Q: The target is a DUF4468 domain-containing protein from Hymenobacter, with this sequence: MKMLATLLFTLLSFTSHAQSTWPRNPRTGEVELQGSLPWPKDAKTDSQQQALVRRWYLAKLTDLSPAEVDRKAAPDKTSSILTYARLPKVAVLRQGKGSNEYILGYTMRLTGSPIGLAYTINDFYFNKVSEVEAYDPTPLEELLPKATPKEQAALAALRKRFAVALAGW

The starting binder is an antibody Fv: VH: EVQLVESGGGLVKPGGSLKLSCAASGFTVSDRSMSWVRQSPEKRLEWVAEVKSIGDLIYYPDTLTGRFTISRDNAKNTLYLEMTSLRSEDTAMYYCASGSGTLAYWGQGTLVTVSA VL: DIVMTQSPSSLAVSVGEKVTMSCRSSQSLFDKYGRKELLAWFQQKPGQSPKMLIYWASNRASGVPDRFTGSGSGTDFTLTISSVQAEDLAVYYCKQGYRPYTFGGGTKLEIK

Predicted complex (target, then binder):
């Protein structure tokens, strides 16, 4: 009874946390999201695919303007786009009388192929926005093992936001 | 306007304990990373403790771990440093500061003297 | 711990002269997350608490005069005062932004 209940609890916790759990690169130990999005049937040309990637990225995963995305798409233009990006107003952890708003920074590498868009997202950090404390980074890997239950719930919601954005176009 | 006012310093014997306070105004202490920094009589600056706004992550230099405890009371908008097993080399001006790696705002300090 | 070495330990100059002081770290201070050099400069005038002058190696804090310039990258950093004023009499400290945070020993600036 107890061993069977423990195994079922572990399996349920594992499957539940798999959607909200931040995956780690086994070689570095760092949080890393990796996968691919198949091209939709109506995105057949390079121009259509680039427009789709630009629209998808701007709509879901950044506060950057289209012009800023175009300027930042330069260093790996032969096979991939490397972008340093931010999401404003994430991980709203209420403390005191107001709400604390953080910027989530991350690195995204996007690589196109005939079958789809490959992505690698890593270097996640939180930054508290203020005039002088605008750069006060907390790496996600430092926060995860020490987060309170309330903070864990907020981090799980953020992980799900990426999962939804990365599920499709 | 941001203001940080330290208090609780004084003369204490070796092996004693002391609790410093830092009253903040112009911001909520839980909204910002807060640190204690001390300055020796030889004018050497040494970071002592930090509590971050996110996760209530707390950090100390290894040499002070176990003797010093940083905490904050959000209801009183106050940062604390509890010091135990005090030694003569802990004699310093203790500053409260806001900001993690930048330490942008500093109080005026409170003097701790550890002497037999 | 990252060791911060400042030089010279002291210097004396006349008003209007240019001053340059050095801060070296035992490790690179470049941070991958924000792509910033985690180096700050502080001024401590006699009888006062430290005041931040420069953050991220080269960014002036609000209200700091244009004569103060921070530069450098990696392990070598410089604070320059282009035309020293009488009120610049102080000790200048550098600090690195990786935990445990460490300060340099300071450069004392005297006015002749």
């Amino acid at each position: 009874m107890k061993m069977l209940a423990t195994l079922l609890f572990t399996l349920l916790s594992f499957t539940s946390h798999a959607q909200s759990t931040w995956p780690r690169n086994p070689r570095t130990g760092e949080v890393e999201l990796q996968g691919s999005l198949p091209w939709p049937k109506d995105a057949k040309t390079d121009s259509q695919q680039q427009a789709l990637v630009r629209r998808w990225y701007l709509a879901k995963l950044t506060d950057l303007s289209p012009a800023e995305v175009d300027r930042k798409a330069a260093p790996d233009k032969t096979s991939s786009i490397l972008t340093y990006a931010r999401l404003p107003k994430v991980a709203v952890l209420r403390q005191g009388k107001g709400s604390n708003e953080y910027i989530l920074g991350y690195t995204m590498r996007l690589t196109g192929s005939p079958i789809g868009l490959a992505y690698t997202i890593n270097d996640f950090y939180f930054n508290k926005v203020s005039e002088v404390e605008a750069y006060d980074p907390t790496p996600l890997e430092e926060l995860l093992p020490k987060a309170t239950p309330k903070e864990q719930a907020a981090l799980a919601a953020l992980r799900k936001r990426f999962a939804v954005a990365l599920a499709g176009w | 306007e941001v203001q940080l006012v330290e208090s609780g310093g004084g003369l204490v014997k070796p092996g004693g304990s002391l609790k410093l306070s830092c009253a903040a105004s112009g911001f909520t202490v839980s909204d910002r990373s807060m640190s204690w920094v001390r300055q020796s009589p030889e004018k050497r600056l040494e970071w002592v403790a930090e509590v971050k706004s996110i996760g209530d992550l707390i950090y100390y230099p290894d040499t002070l771990t176990g003797r010093f405890t940083i905490s904050r009371d959000n209801a009183k908008n106050t940062l604390y440093l509890e010091m135990t097993s005090l030694r003569s080399e802990d004699t310093a001006m203790y500053y409260c500061a806001s900001g993690s790696g930048t330490l942008a705002y500093w109080g005026q300090g409170t003097l701790v003297t550890v002497s037999a | 711990d990252i060791v911060m070495t400042q030089s010279p330990s002291s210097l004396a100059v006349s008003v209007g002269e240019k001053v340059t002081m050095s801060c070296r770290s035992s490790q690179s201070l470049f941070d991958k997350y924000g792509r910033k050099e985690l180096l700050a400069w502080f001024q401590q005038k006699p009888g006062q608490s430290p005041k931040m002058l420069i953050y991220w190696a080269s960014n002036r804090a609000s209200g700091v005069p244009d004569r103060f310039t921070g530069s450098g990258s990696g392990t070598d950093f410089t604070l320059t005062i282009s035309s020293v004023q009488a009120e610049d009499l102080a000790v200048y400290y550098c600090k690195q932004g990786y935990r445990p945070y460490t300060f340099g020993g300071g450069t004392k600036l005297e006015i002749k």

Where do they meet?

A: Around the target's loop bearing Tyr135 and Asp136, the neighbouring strands, and the helical residues Glu142, Leu143 and Glu151. Numbering is sequential along each chain, and residues without VH or VL are the target's. Nothing here has been made or assayed, so structures and outcomes alike are computed. Each variant is compared with the template, the best design so far.

Q: What is the verdict on VH Asp31 to Tyr, VH Ser98 to His and VH Gly99 to His: tighter, looser or the same?

A: About the same, as predicted, so the template stays. VH Asp31 only grazes Lys128, whereas tyrosine hydrogen-bonds to the backbone of Lys97 and Gly98. Neither histidine keeps its predecessor's faint contact with Glu133. The added contacts bring no net benefit.

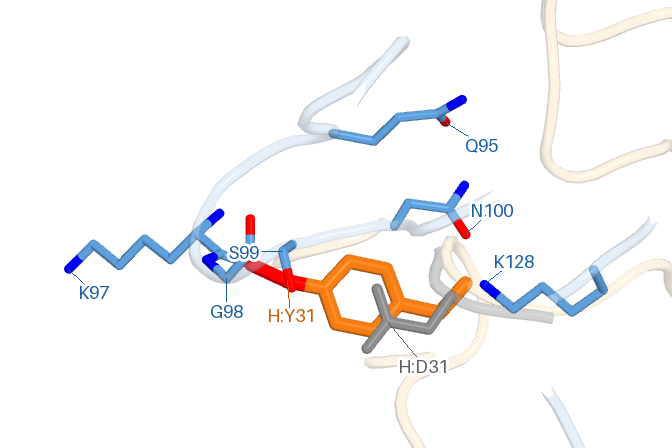
VH Asp31 to Tyr near Lys97, Gly98 and Lys128, with the old side chain gray, the new one orange and target residues blue. Throughout, dashed lines are the polar contacts of just the one model drawn; the text follows the consensus of the predictions, so the two can differ.

Q: Imagine changing only VH Gly55 to Lys. How does affinity compare?

A: Predicted affinity is comparable, and glycine stays. Its backbone hydrogen bond to Glu151 gives way to packing and a salt bridge with the same residue, apparently an even trade.

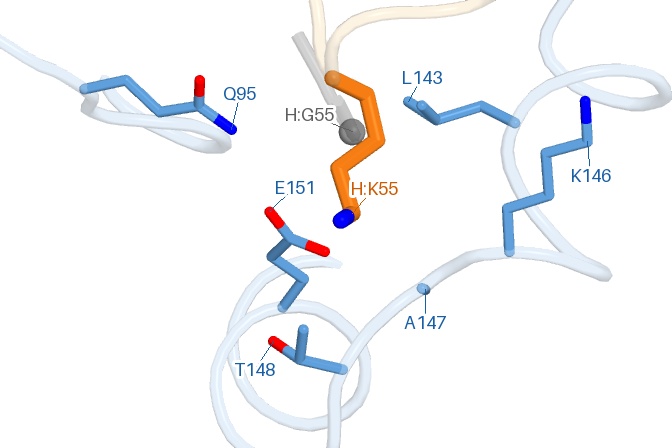
VH Gly55 to Lys near Leu143 and Glu151.

Q: Is the binder worse after VH Tyr59 to Trp and VL Lys32 to Asn?

A: Yes, it is predicted to bind worse. In the template, VH Tyr59 hydrogen-bonds to Glu142 and VL Lys32 forms salt bridges with Glu30 and Asp123. Losing the hydroxyl or the charge could matter, but the variant's placement is too uncertain to assign new contacts.

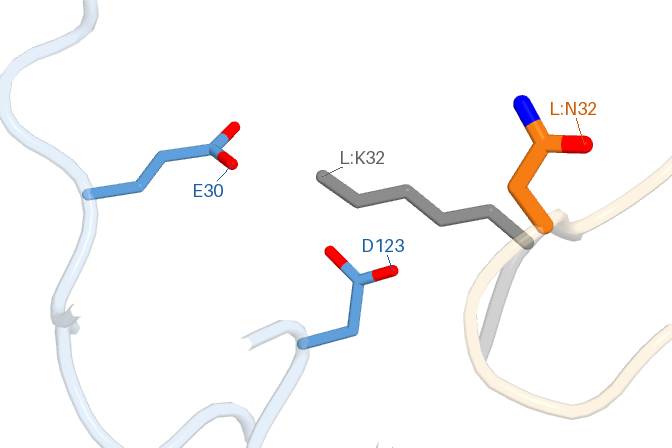
VL Lys32 to Asn near Glu30 and Asp123, with the variant overlaid on the earlier pose.

Q: Are VL Asp31 to Ser, VL Gly34 to Ser and VL Tyr55 to Lys together a gain, a loss or neutral?

A: A predicted gain, and this becomes the template. VL positions 31 and 34 give up their hydrogen bonds to Tyr135, while VL Ser34 rests against Pro137. In the framework, VL Lys55 just reaches Glu133, where tyrosine had no lasting contact. Making the binder less negative may suit this acidic surface, though no replacement can be credited alone.

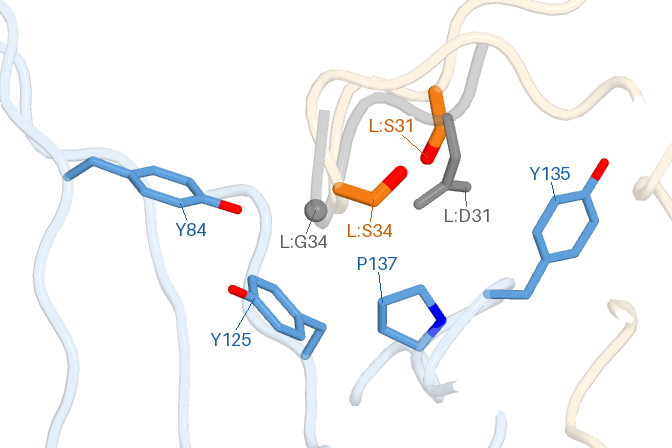
VL Gly34 to Ser and VL Asp31 to Ser near Tyr135 and Pro137.

Q: Do VH Asp56 to Glu and VL Ser34 to Gly weaken the interaction?

A: No, the modelled interaction tightens, and both carry forward. VH Glu56 brushes Lys146, where aspartate had no stable contact. The restored glycine leaves Pro137 and lies lightly against Val90, Tyr125 and Tyr135. Elsewhere, VH Lys52 regains a salt bridge to Asp136 and VH Ser100 a hydrogen bond to it, which may explain more than the replacements' own contacts.

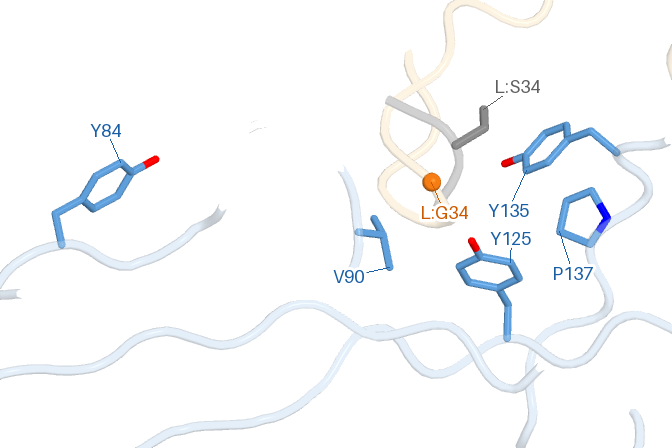
VL Ser34 to Gly near Val90, Tyr125, Tyr135 and Pro137.

Q: What is the predicted effect of VH Gly55 to Tyr?

A: Decline. The ring lies against Leu143, Ala147 and Glu151, but the backbone bond to Glu151 disappears, as does VH Ser100's bond to Asp136. Unlike lysine, tyrosine offers no salt bridge in compensation, a plausible reason for the difference.

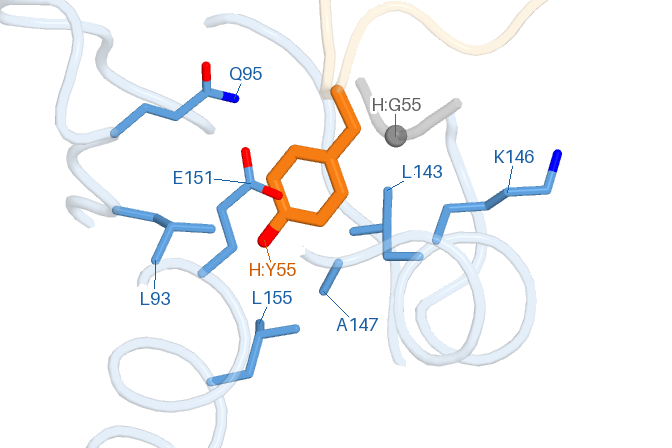
VH Gly55 to Tyr near Leu143, Ala147 and Glu151.

Q: Tighter, looser or the same with VH Ser53 to Thr, VH Ser100 to Val and VL Tyr33 to Arg?

A: Looser, by prediction. VH Thr53 gains a hydrogen bond to Tyr102, and VL Arg33 keeps much of tyrosine's packing while adding salt bridges to Glu30 and Glu141. Valine, however, lacks the hydroxyl that VH Ser100 offers Asp136. That loss may outweigh the additions.

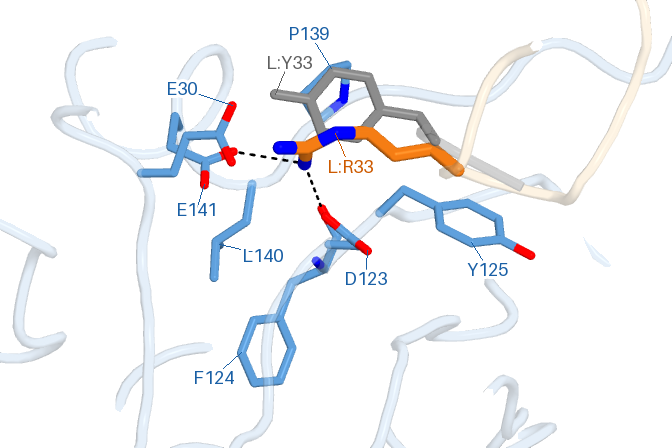
VL Tyr33 to Arg near Glu30, Asp123, Tyr125 and Glu141.

Q: Suppose the template takes VH Ser33 to Gly and VL Gly34 to Arg. What happens to affinity?

A: It is expected to fall. The arginine goes beyond glycine's light contacts, bonding to Asn127 and the Ala134 backbone. VH Gly33 makes a backbone bond to Glu131, but serine's bond to Asp136 is gone, along with that of VH Ser100. Poorer support for Asp136 is a possible cause.

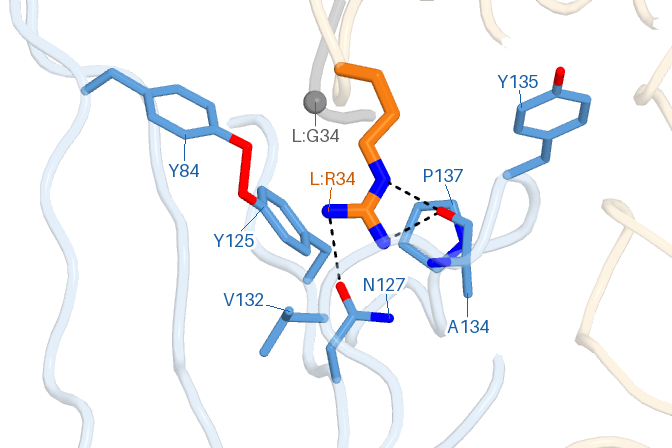
VL Gly34 to Arg near Asn127, Ala134 and Pro137.

Q: Is binding worse with VH Asp31 to Glu and VH Gly55 to Ala?

A: Yes, the prediction is worse. In this template VH Asp31 has a salt bridge to Lys128 and a backbone bond to Ser130. Glutamate loses these despite its identical charge, suggesting that length matters. Alanine also forfeits the bond to Glu151, so either replacement could be responsible.

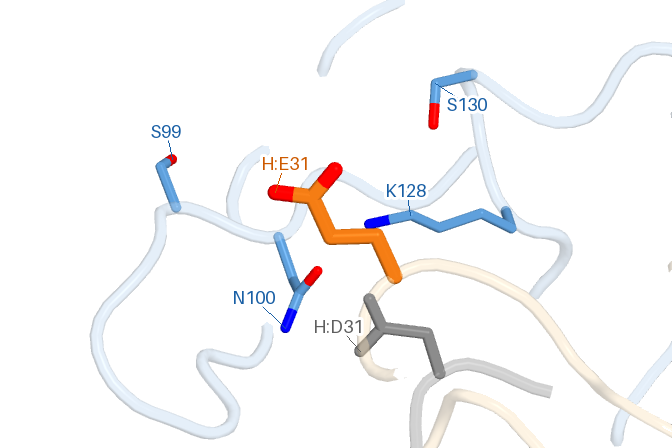
VH Asp31 to Glu near Lys128 and Ser130.

Q: Gain, loss or neutral for VL Glu37 to Asn?

A: A computed gain, making this the new template. Neither side chain holds a contact with the target, so the effect seems indirect. VH Thr102 now settles against Ala134 and Tyr135, and VL Tyr33 against Pro137, while VL Lys36 leaves Tyr135. Removing a negative charge may ease the approach to an acidic target or help the loops seat.

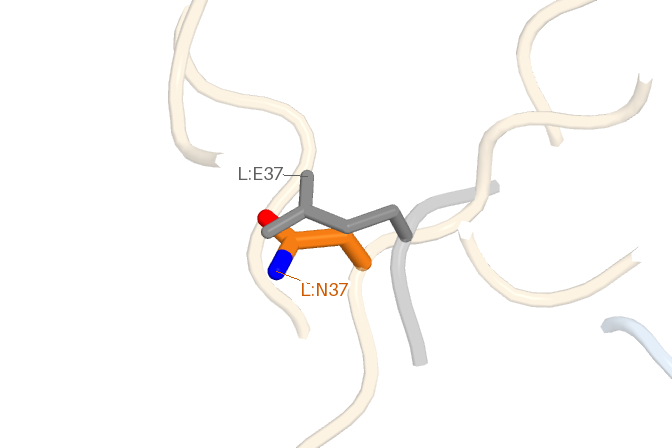
VL Glu37 to Asn, with no target residue near enough to draw.

Q: Do VH Ser30 to Gly, VH Ser53 to Pro and VH Gly55 to Leu weaken binding?

A: Yes, greatly in the prediction, and the binder shifts. VH position 30 loses a faint contact with Lys128. Proline meets Lys128 but drops serine's hydrogen bond to Glu131, and leucine trades the Glu151 backbone bond for packing on Leu143 and Glu151. Nonpolar contacts seem poor substitutes here, and proline may also distort CDR-H2.

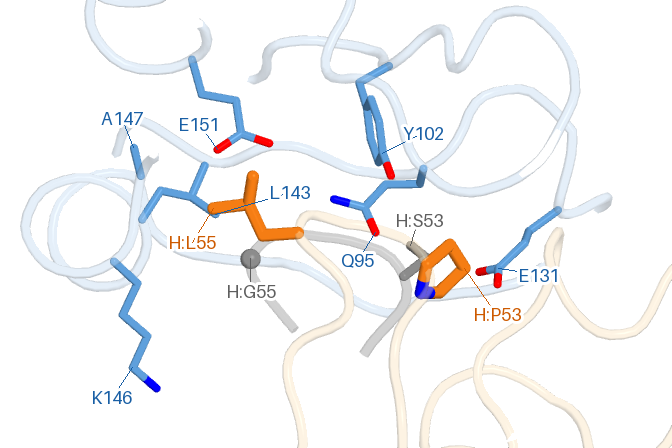
VH Gly55 to Leu and VH Ser53 to Pro near Glu131, Leu143 and Glu151.

Q: Which word describes the predicted effect of VH Ser53 to Gly, VH Ile54 to Thr and VH Tyr59 to Trp?

A: Decline. The binder moves, and none of the new residues stays in contact. Gone are the bonds to Glu131 and Glu142, and isoleucine's packing against Phe126, Asn127, Thr138, Leu143 and Glu151. Threonine may be too small and polar for that patch, though its share is unclear.

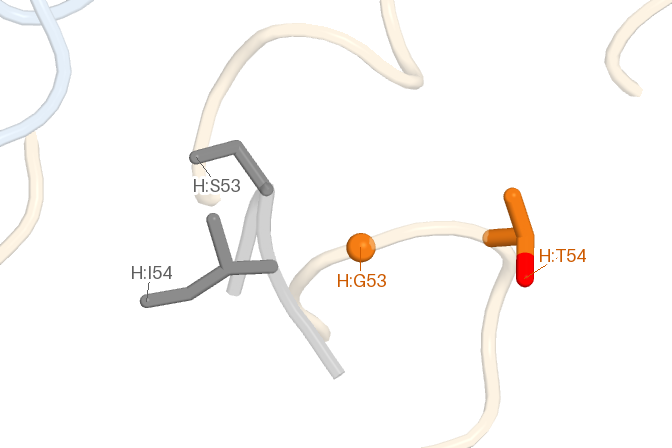
VH Ile54 to Thr and VH Ser53 to Gly, with the old binder overlaid on the new pose and no target residue within drawing range.

Q: What is the verdict on VH Ser100 to Ile?

A: Looser predicted binding. Serine hydrogen-bonds to Asp136 and, through its backbone, to Glu131; isoleucine merely leans on Asp136. As with valine, a nonpolar group probably leaves the carboxylate short of a partner, and here the replacement is isolated.

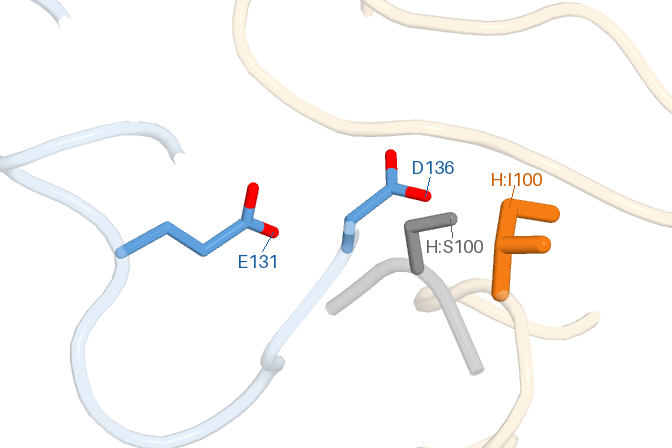
VH Ser100 to Ile near Glu131 and Asp136.

Q: Picture the template with VH Ser53 to Asp and VH Ile54 to Leu. How does affinity compare?

A: Modelled affinity is lower, and the binder repositions. Aspartate exchanges Glu131 for Tyr102 and a salt bridge with Lys128, which VH Asp31 loses. Leucine keeps Thr138 and Leu143 and reaches Tyr102, but leaves Phe126, Asn127 and Glu151. Competition for Lys128 or altered branching could be the cause.

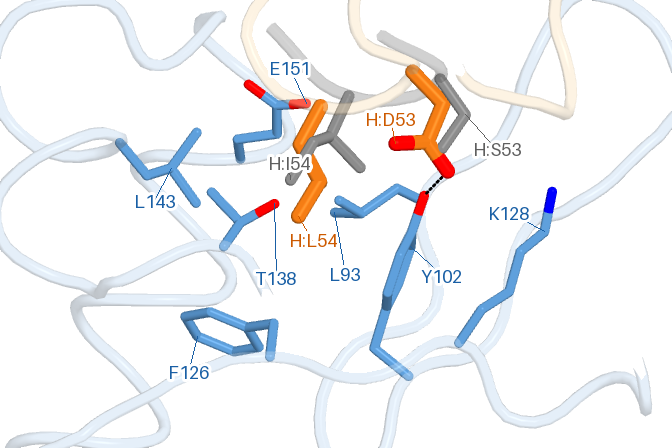
VH Ile54 to Leu and VH Ser53 to Asp near Tyr102, Phe126, Lys128 and Leu143.

Q: Is the binder worse after VL Arg99 to Ser?

A: Yes, it is predicted to bind far worse. Arginine forms salt bridges with Asp136 and Glu142, while short, neutral serine engages neither. VH contacts with Ser130, Thr138 and Glu151 also lapse, suggesting that this CDR-L3 charge steadies the wider interface.

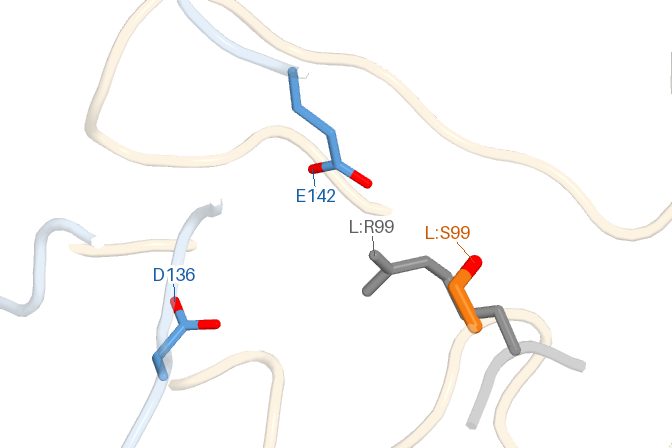
VL Arg99 to Ser near Asp136 and Glu142.

Q: Gain, loss or neutral for VH Asp31 to Thr, VH Ile54 to Val and VL Gly34 to Phe?

A: A large predicted loss. Threonine keeps the Ser130 backbone bond but loses the Lys128 salt bridge, and the shorter valine misses Thr138 and Glu151. Phenylalanine adds packing on Tyr135, Asp136 and Pro137, where glycine had none. The combination hides which replacement costs most.

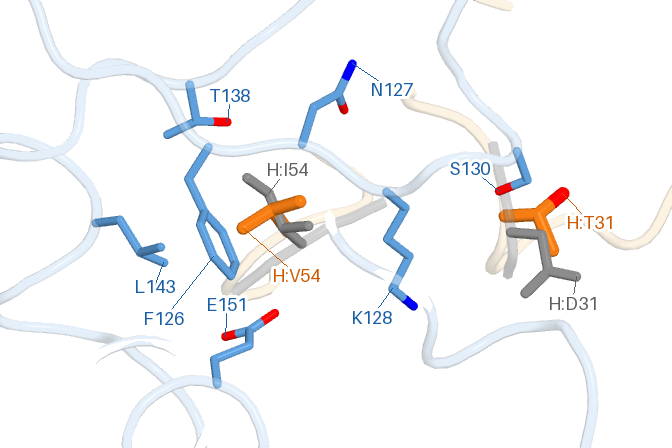
VH Ile54 to Val and VH Asp31 to Thr near Lys128, Thr138 and Glu151.

Q: Which design is best overall?

A: The template carrying VH Asp56 to Glu, VL Asp31 to Ser, VL Glu37 to Asn and VL Tyr55 to Lys. It is predicted to bind far better than the start, with a confidently modelled interface: VH: EVQLVESGGGLVKPGGSLKLSCAASGFTVSDRSMSWVRQSPEKRLEWVAEVKSIGELIYYPDTLTGRFTISRDNAKNTLYLEMTSLRSEDTAMYYCASGSGTLAYWGQGTLVTVSA VL: DIVMTQSPSSLAVSVGEKVTMSCRSSQSLFSKYGRKNLLAWFQQKPGQSPKMLIKWASNRASGVPDRFTGSGSGTDFTLTISSVQAEDLAVYYCKQGYRPYTFGGGTKLEIK

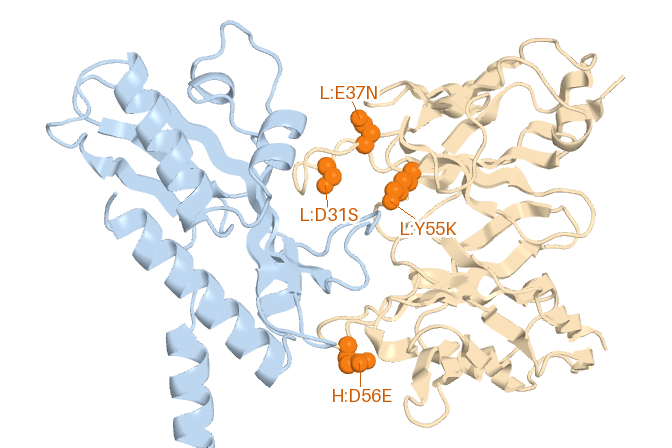
The final complex, with the target pale blue, the binder pale orange and side chains that differ from the start as orange spheres.

Q: What does this target want from a binder?

A: The predictions favor positive charges and hydroxyls facing its acidic residues. Single replacements make the clearest case for VL Arg99, between Asp136 and Glu142, and VH Ser100, beside Asp136. The final model also pairs VH Lys52 with Asp136, VL Lys32 with Glu30 and Asp123, VL Lys55 with Glu133, VH Ser53 with Glu131, and VH Tyr59 with Glu142. VH Asp31 supplies a short acid for Lys128.

For packing, they favor isoleucine at VH 54 against Phe126 and Leu143, and aromatics at VL 33 and VL 56 against Tyr125 and Tyr135, though no variant isolates these. Glycine suits VH 55, with lysine tolerated on the starting design, and neutral asparagine beats glutamate at VL 37. They argue against nonpolar replacements at VH 55 or VH 100 and, less firmly, bulk at VL 34 or new contacts gained at the expense of those to Asp136.